# Designing a minibinder for nucleoside 2-deoxyribosyltransferase

The target was nucleoside 2-deoxyribosyltransferase from Magnetospirillum sp. UT-4.

Target sequence: MGVGTTDWIGGVVKVAVIGSFKQHYPAVKDVIGVFRDAGLHVTSPAGSDLAVAEVDFVRFETDRAEYSDAEIQAVTLCNIFEADAIYVVAPGGYVGRTTCYEIGRIIQAGKPLYVSETIKDLPIQIPSSHVISAVELGIRFAANDVRAFTWDRGSVIADAEARLVVSA

Starting binder: SSSSPSASETITALRKVKFAVKLAYRERRKERESSDDDDDDDDDEEMERILAQVENLDPPKLLYLASLFRNGNLTASEALRLVLSYIQ

Predicted complex (target, then binder):
Amino acid sequence: MGVGTTDWIGGVVKVAVIGSFKQHYPAVKDVIGVFRDAGLHVTSPAGSDLAVAEVDFVRFETDRAEYSDAEIQAVTLCNIFEADAIYVVAPGGYVGRTTCYEIGRIIQAGKPLYVSETIKDLPIQIPSSHVISAVELGIRFAANDVRAFTWDRGSVIADAEARLVVSA
Amino acid sequence: SSSSPSASETITALRKVKFAVKLAYRERRKERESSDDDDDDDDDEEMERILAQVENLDPPKLLYLASLFRNGNLTASEALRLVLSYIQ
Repeated sequence: MGVGTTDWIGGVVKVAVIGSFKQHYPAVKDVIGVFRDAGLHVTSPAGSDLAVAEVDFVRFETDRAEYSDAEIQAVTLCNIFEADAIYVVAPGGYVGRTTCYEIGRIIQAGKPLYVSETIKDLPIQIPSSHVISAVELGIRFAANDVRAFTWDRGSVIADAEARLVVSA
Repeated sequence: SSSSPSASETITALRKVKFAVKLAYRERRKERESSDDDDDDDDDEEMERILAQVENLDPPKLLYLASLFRNGNLTASEALRLVLSYIQ
């Protein structure tokens, strides 16, 4: 086994892509393509053909049980949390309530988070250092440059958030 | 940019240069629209040939090319043209 935390040469950065897939599917598809071209492993959306059948793939795995929105969300969240970092596709600054929930879970878990542009329908403001294009992030991740999500230093927000992460 | 590149630096540079080539062909495909799938297959074959040649570049050349590729500094076509000048 040649894989270990001290051997970065063997590691491929894993990234999850989230956003409003129904509203912004072409943008999401493009971002997934960019990350794959950069050599990254995309863990979510799940499936062997992310361009074609995300919903159909989930349906075919559970032929005896009716899918609920909660069950779909739970599986999706697991795939998101397998990633080293999460990228939010937010054309026009919109992500929707499901993505807002996912962002909250990701931040509380302390996972690296980046966004395509400033998000307008999220009640918190993502630091500008984590607003980045898919191409530029692909360049960074191809070099294994994955930076922790941090709030701006010396702010009330940073102090409050530090207390929340410790309690988790 | 030290006296000799490490294997890790060379692998990272190779990934960056390959990404620049792939991005150029992605942008070419977008500009062409999707009305002629035969052109897409020809582009894929051409891209794969270029990628194979990039793998054979000397590490100092790869490091230099990778250092020039930044988002916003070169267009995709400019990056590809530069890569082509180094593999010839």

All structures and changes in binding described here were computed, and none was measured.

## Along the binder's first helix

The first round tried I11→V in helix 1. The starting design had no reliable placement on the target, so I11 had no assignable contacts. Against that design, predicted binding was about equivalent. The shorter side chain left the placement just as uncertain, and the start remained the incumbent, the best design so far.

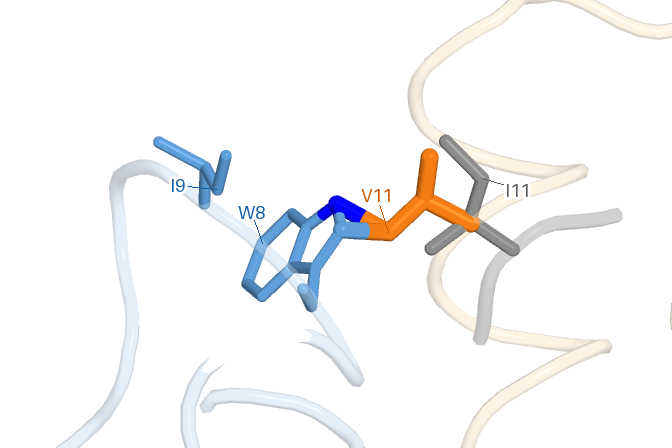
I11→V near target W8 and I9, with the old side chain in gray, the new one in orange and the target's residues in blue. Only one of the repeated predictions is pictured each time, with dashes for its possible hydrogen bonds; some don't hold up in repeat predictions, and the text doesn't count them.

Next came K22→R, at another helix 1 position whose contacts could not be assigned. The binder bearing it was predicted to engage the target more tightly, and became the incumbent. R22 rested against target D37. Arginine keeps lysine's charge but ends in a broad, flat group with more hydrogen-bond donors, which may have helped settle the binder there.

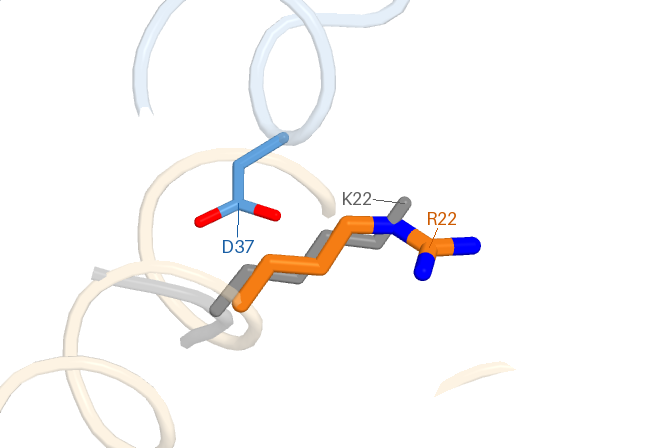
K22→R beside target D37.

I11→R replaced a residue that now just grazed target I9. In the modelled complex, this variant bound less favorably than the incumbent and was dropped. It had no dependable placement. Since valine had made little difference earlier, the position may tolerate a modest nonpolar group better than a long, charged one.

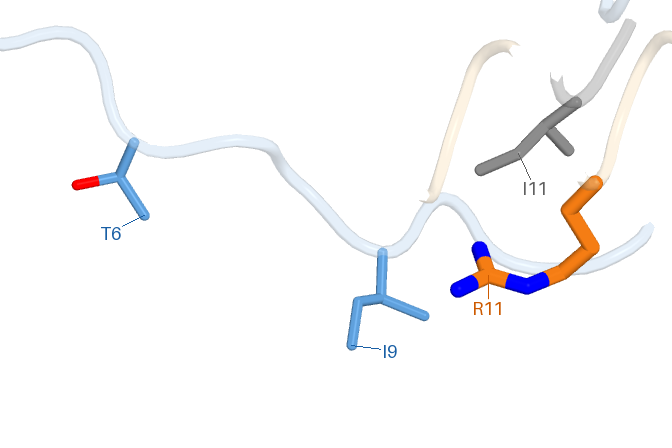
I11→R near target T6 and I9.

T12→I changed a helix 1 residue that lay against target A143. With this swap, recognition of the target was predicted to improve, and it was carried forward. I12 touched the same alanine. Exchanging threonine's hydroxyl for hydrocarbon probably gave the methyl group of A143 a better-matched partner.

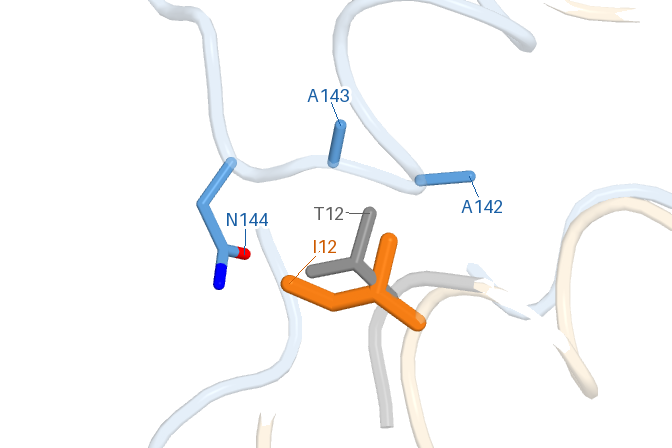
T12→I with target A142, A143 and N144.

R22→I removed an arginine that both leaned on target D37 and hydrogen-bonded to its backbone. Compared with the incumbent, predicted binding was far weaker, so R22 stayed. The variant could not be placed reliably. Isoleucine has no side-chain donor, and lysine had also done less well than arginine, which suggests that this site needed arginine's reach and bonding geometry as well as any benefit from charge.

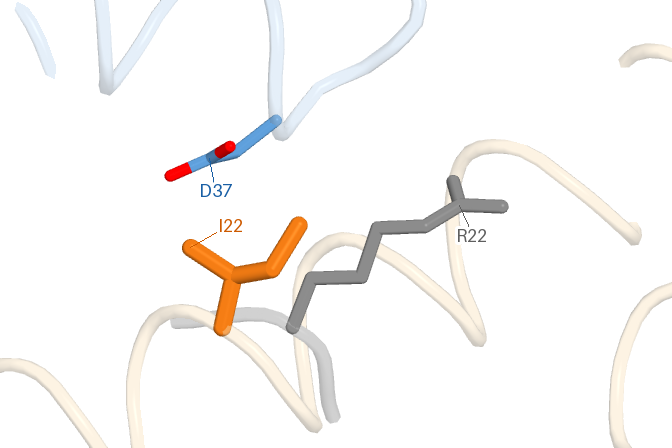
R22→I beside target D37.

## Helix 3 and the N-terminal loop

R70→Y altered a helix 3 residue with no consistent target contact. The binder carrying tyrosine was predicted to hold the target less tightly and was set aside. Y70 did pack against target I139, but the binder's R22 lost its hydrogen bond to the D37 backbone. Fitting in the ring may have nudged helix 1, at a cost that outweighed the new contact.

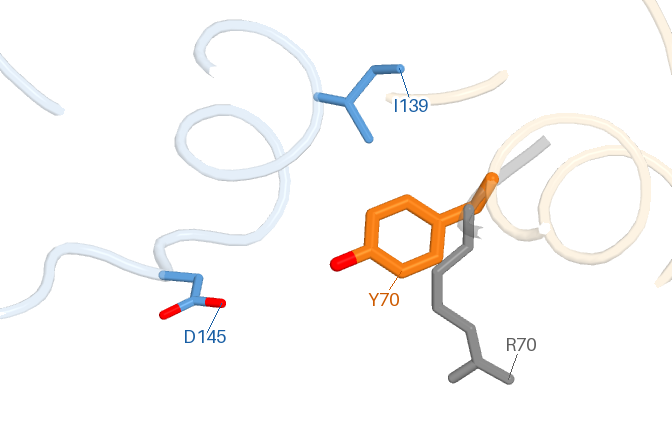
R70→Y with target I139 and D145.

S2→N fell in the N-terminal loop, where the serine made no lasting contact with the target. In the computed complex, the variant bound about as favorably as the incumbent, which was retained. N2 also stayed clear of the target. The binder's R15 gained a hydrogen bond to the backbone of target G11, without evident benefit.

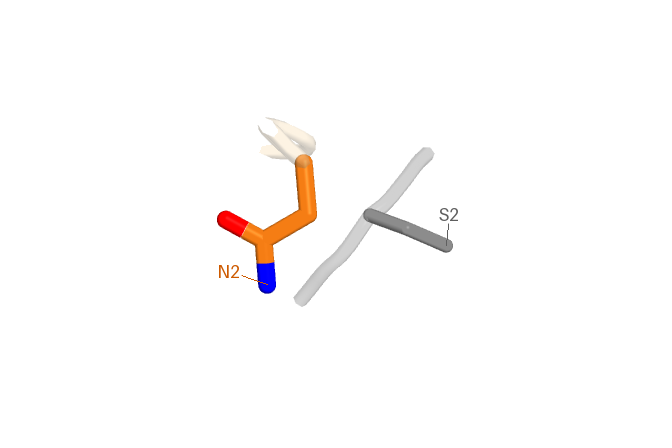
S2→N, with no target residue close enough to be drawn.

## The face and start of helix 1

F19→M replaced a ring that nestled against target V34, D37, A38, G138 and I139. Recognition was predicted to deteriorate sharply, and F19 was kept. The methionine variant had no trustworthy placement. Although hydrophobic, methionine is slender and flexible, and probably could not span this patch as a broad, rigid ring did.

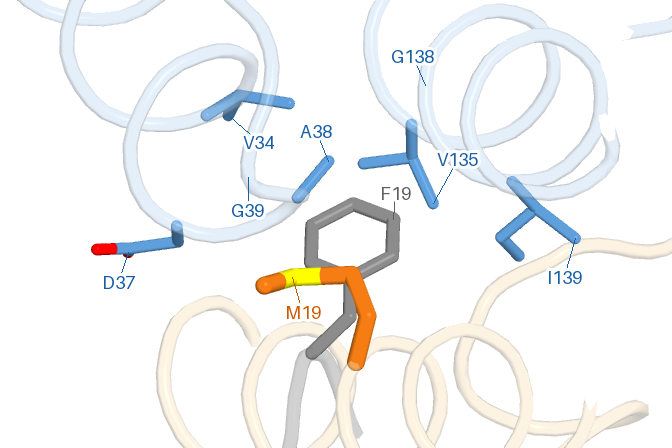
F19→M among target V34, D37, A38, V135, G138 and I139.

One helical turn along, L23→I changed the residue touching target V135. Relative to the incumbent, predicted binding was much weaker, so leucine remained. I23 touched V34 instead, the binder's F19 picked up V135, and R22 lost its bond to the D37 backbone. Isoleucine is the same size as leucine but branches closer to the main chain, and that shape likely disturbed the fit of its neighbors.

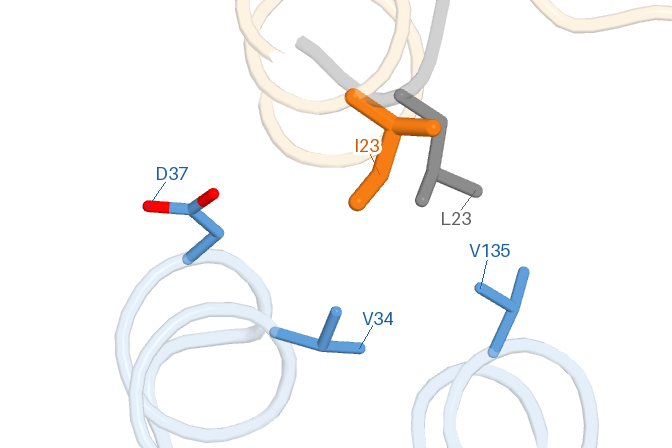
L23→I with target V34, D37 and V135.

A7→P came near the start of helix 1, where alanine had no steady partner on the target. The proline-bearing binder was expected to engage about as tightly as the incumbent and was not adopted. P7 found no partner either. Proline is often tolerated in the first turn of a helix, which may explain its small effect.

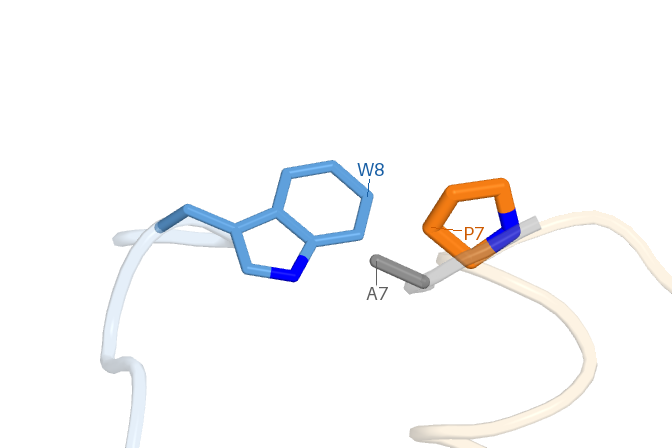
A7→P near target W8.

R15→M replaced a helix 1 arginine that packed against target A142 and hydrogen-bonded to its backbone. In the modelled complex, the variant bound far less favorably, and the incumbent stood. Its position on the target became uncertain. Methionine mimics arginine's nonpolar stem but lacks the charged, hydrogen-bonding tip, so the tip probably mattered.

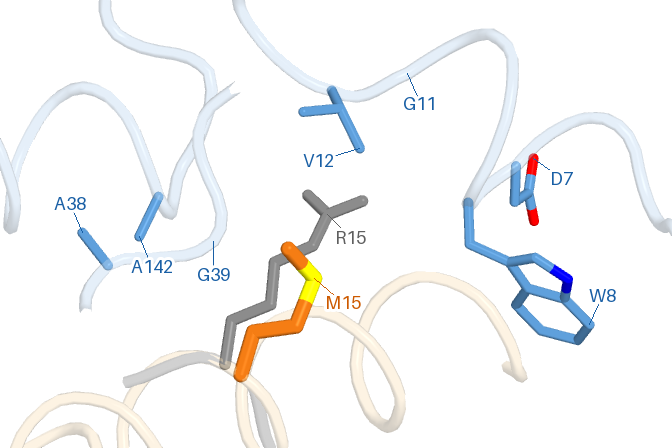
R15→M, with the variant laid onto the earlier design's pose, near target G11, V12, A38 and A142.

Next door, K16→L changed a lysine that only brushed target I139, A142 and A143. Recognition was predicted to improve greatly, and this variant became the incumbent. L16 packed against I139 and A142, while the binder's R70 came to rest on I139 and A143. Leucine could probably cover this nonpolar patch without the cost of pulling a charge away from water.

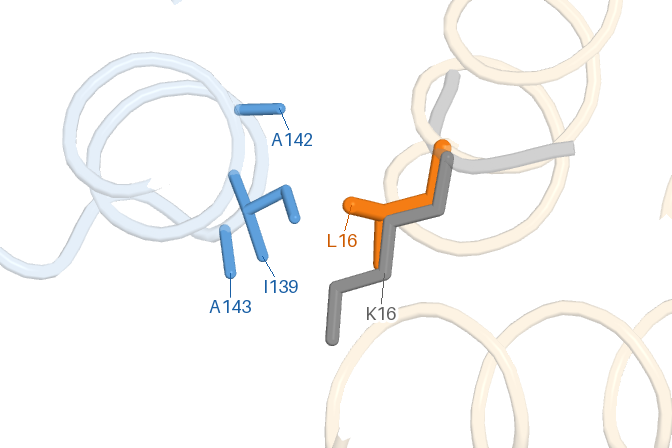
K16→L with target I139, A142 and A143.

F19→V returned to the ring lying across target V34, D37, A38, G138 and I139. Set against the incumbent, predicted binding was far weaker, and the swap was discarded. V19 reached only A38, and the binder shifted. Its R26 traded a backbone hydrogen bond with target G33 for one with D30 and leaned on V34, while L23 left V135 and R70 left I139. As with methionine, a smaller hydrophobic group seemed unable to fill the ring's place.

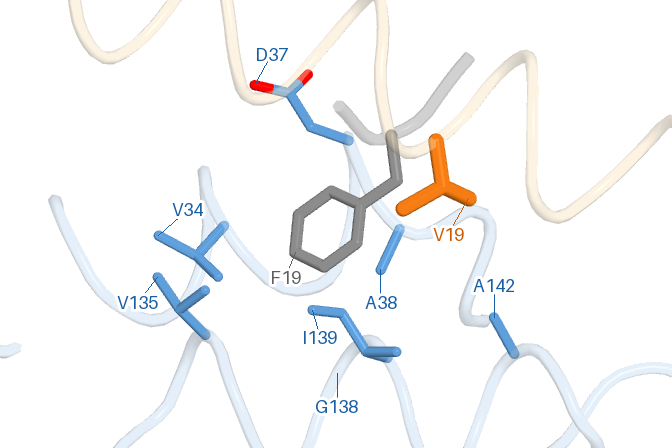
F19→V among target V34, D37, A38, G138 and I139.

## Helix 2 and the polar contacts of helix 1

D44→E lengthened an acidic residue in helix 2 that had no persistent target contact. The resulting binder was predicted to engage about as tightly as the incumbent, so D44 stayed. E44 likewise made no regular contact, as might be expected of a conservative swap away from the interface.

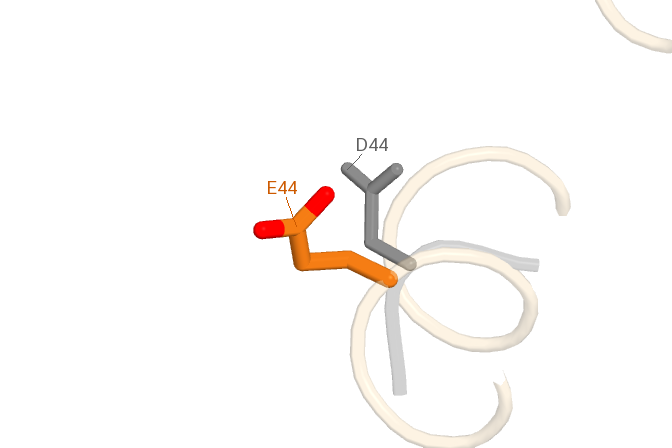
D44→E, with no target residue near enough to be drawn.

K30→R changed the binder's helix 1 lysine that formed a salt bridge with target D30. In the computed complex, the variant bound about as favorably as the incumbent and was not taken up. R30 kept the bridge, although the binder's R70 lost touch with target A143. Here, unlike at position 22, either positive side chain seemed adequate.

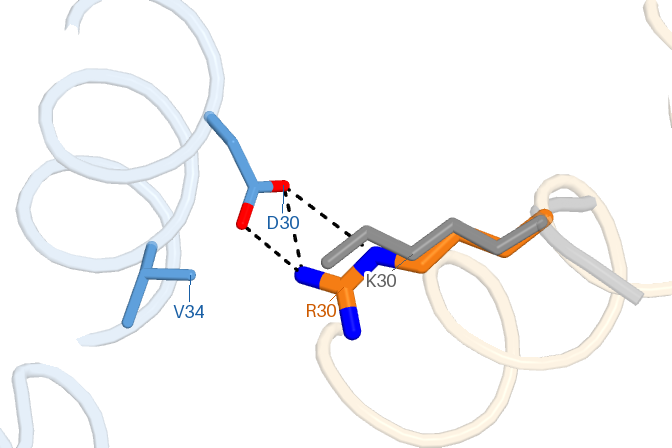
K30→R with target D30 and V34.

R15→P removed an arginine that by now hydrogen-bonded to target N144, besides packing against A142 and bonding to its backbone. Recognition was predicted to deteriorate, and R15 was retained. P15 made no stable contact, and the binder's L16 and R70 lost A142 and A143, respectively. Like methionine, proline could not supply arginine's hydrogen bonds, and it may also have bent the helix. The contacts did not explain its milder penalty, though it was tried on a different incumbent.

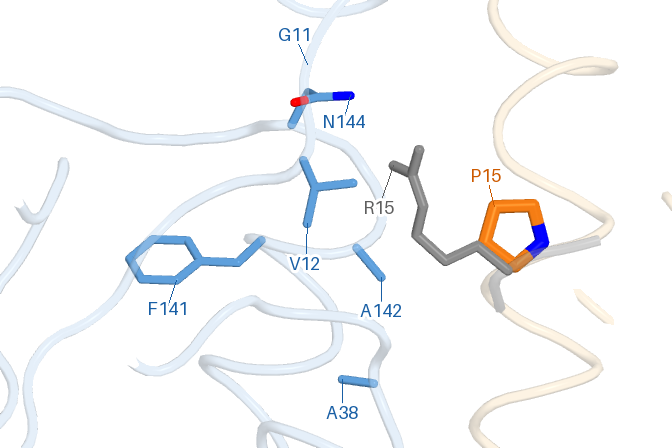
R15→P near target G11, V12, A142 and N144.

## The whole interface

The best design overall carried T12→I, K16→L and K22→R. It was predicted to bind far better than the start, and its modelled interface was well defined.

Final binder: SSSSPSASETIIALRLVKFAVRLAYRERRKERESSDDDDDDDDDEEMERILAQVENLDPPKLLYLASLFRNGNLTASEALRLVLSYIQ

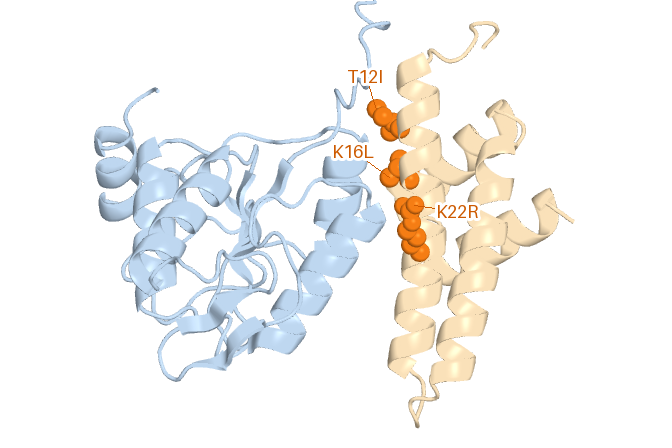
The final complex, with the target in pale blue, the binder in pale orange and the side chains that differ from the start as orange spheres.

The predictions favored a binder that laid a nonpolar stripe of helix 1 across two target helices. At its center, F19 covered target V34, D37, A38, G138 and I139, and neither smaller replacement matched the ring. Around it, the preferred side chains were isoleucine at 12 against A143, leucine at 16 against I139 and A142, and leucine at 23 against V135. From helix 3, F69 added packing on I139, and R70 on I139 and A143.

Along the edges, the predictions favored long, positive side chains. Arginine was preferred at binder position 15, bonding to target N144 and the A142 backbone, and at 22, bonding to the D37 backbone. Position 30 accepted lysine or arginine opposite target D30. The binder's R26 formed salt bridges with D30 and D37 and bonded to the G33 backbone, although it was never swapped.

The changes to avoid, by these predictions, were shrinking F19, moving the branch point at 23, giving up arginine at 15 or 22, placing a charge at 11 or 16, and introducing tyrosine at 70. The swaps tried away from the interface, at 2, 7 and 44, offered no clear gain.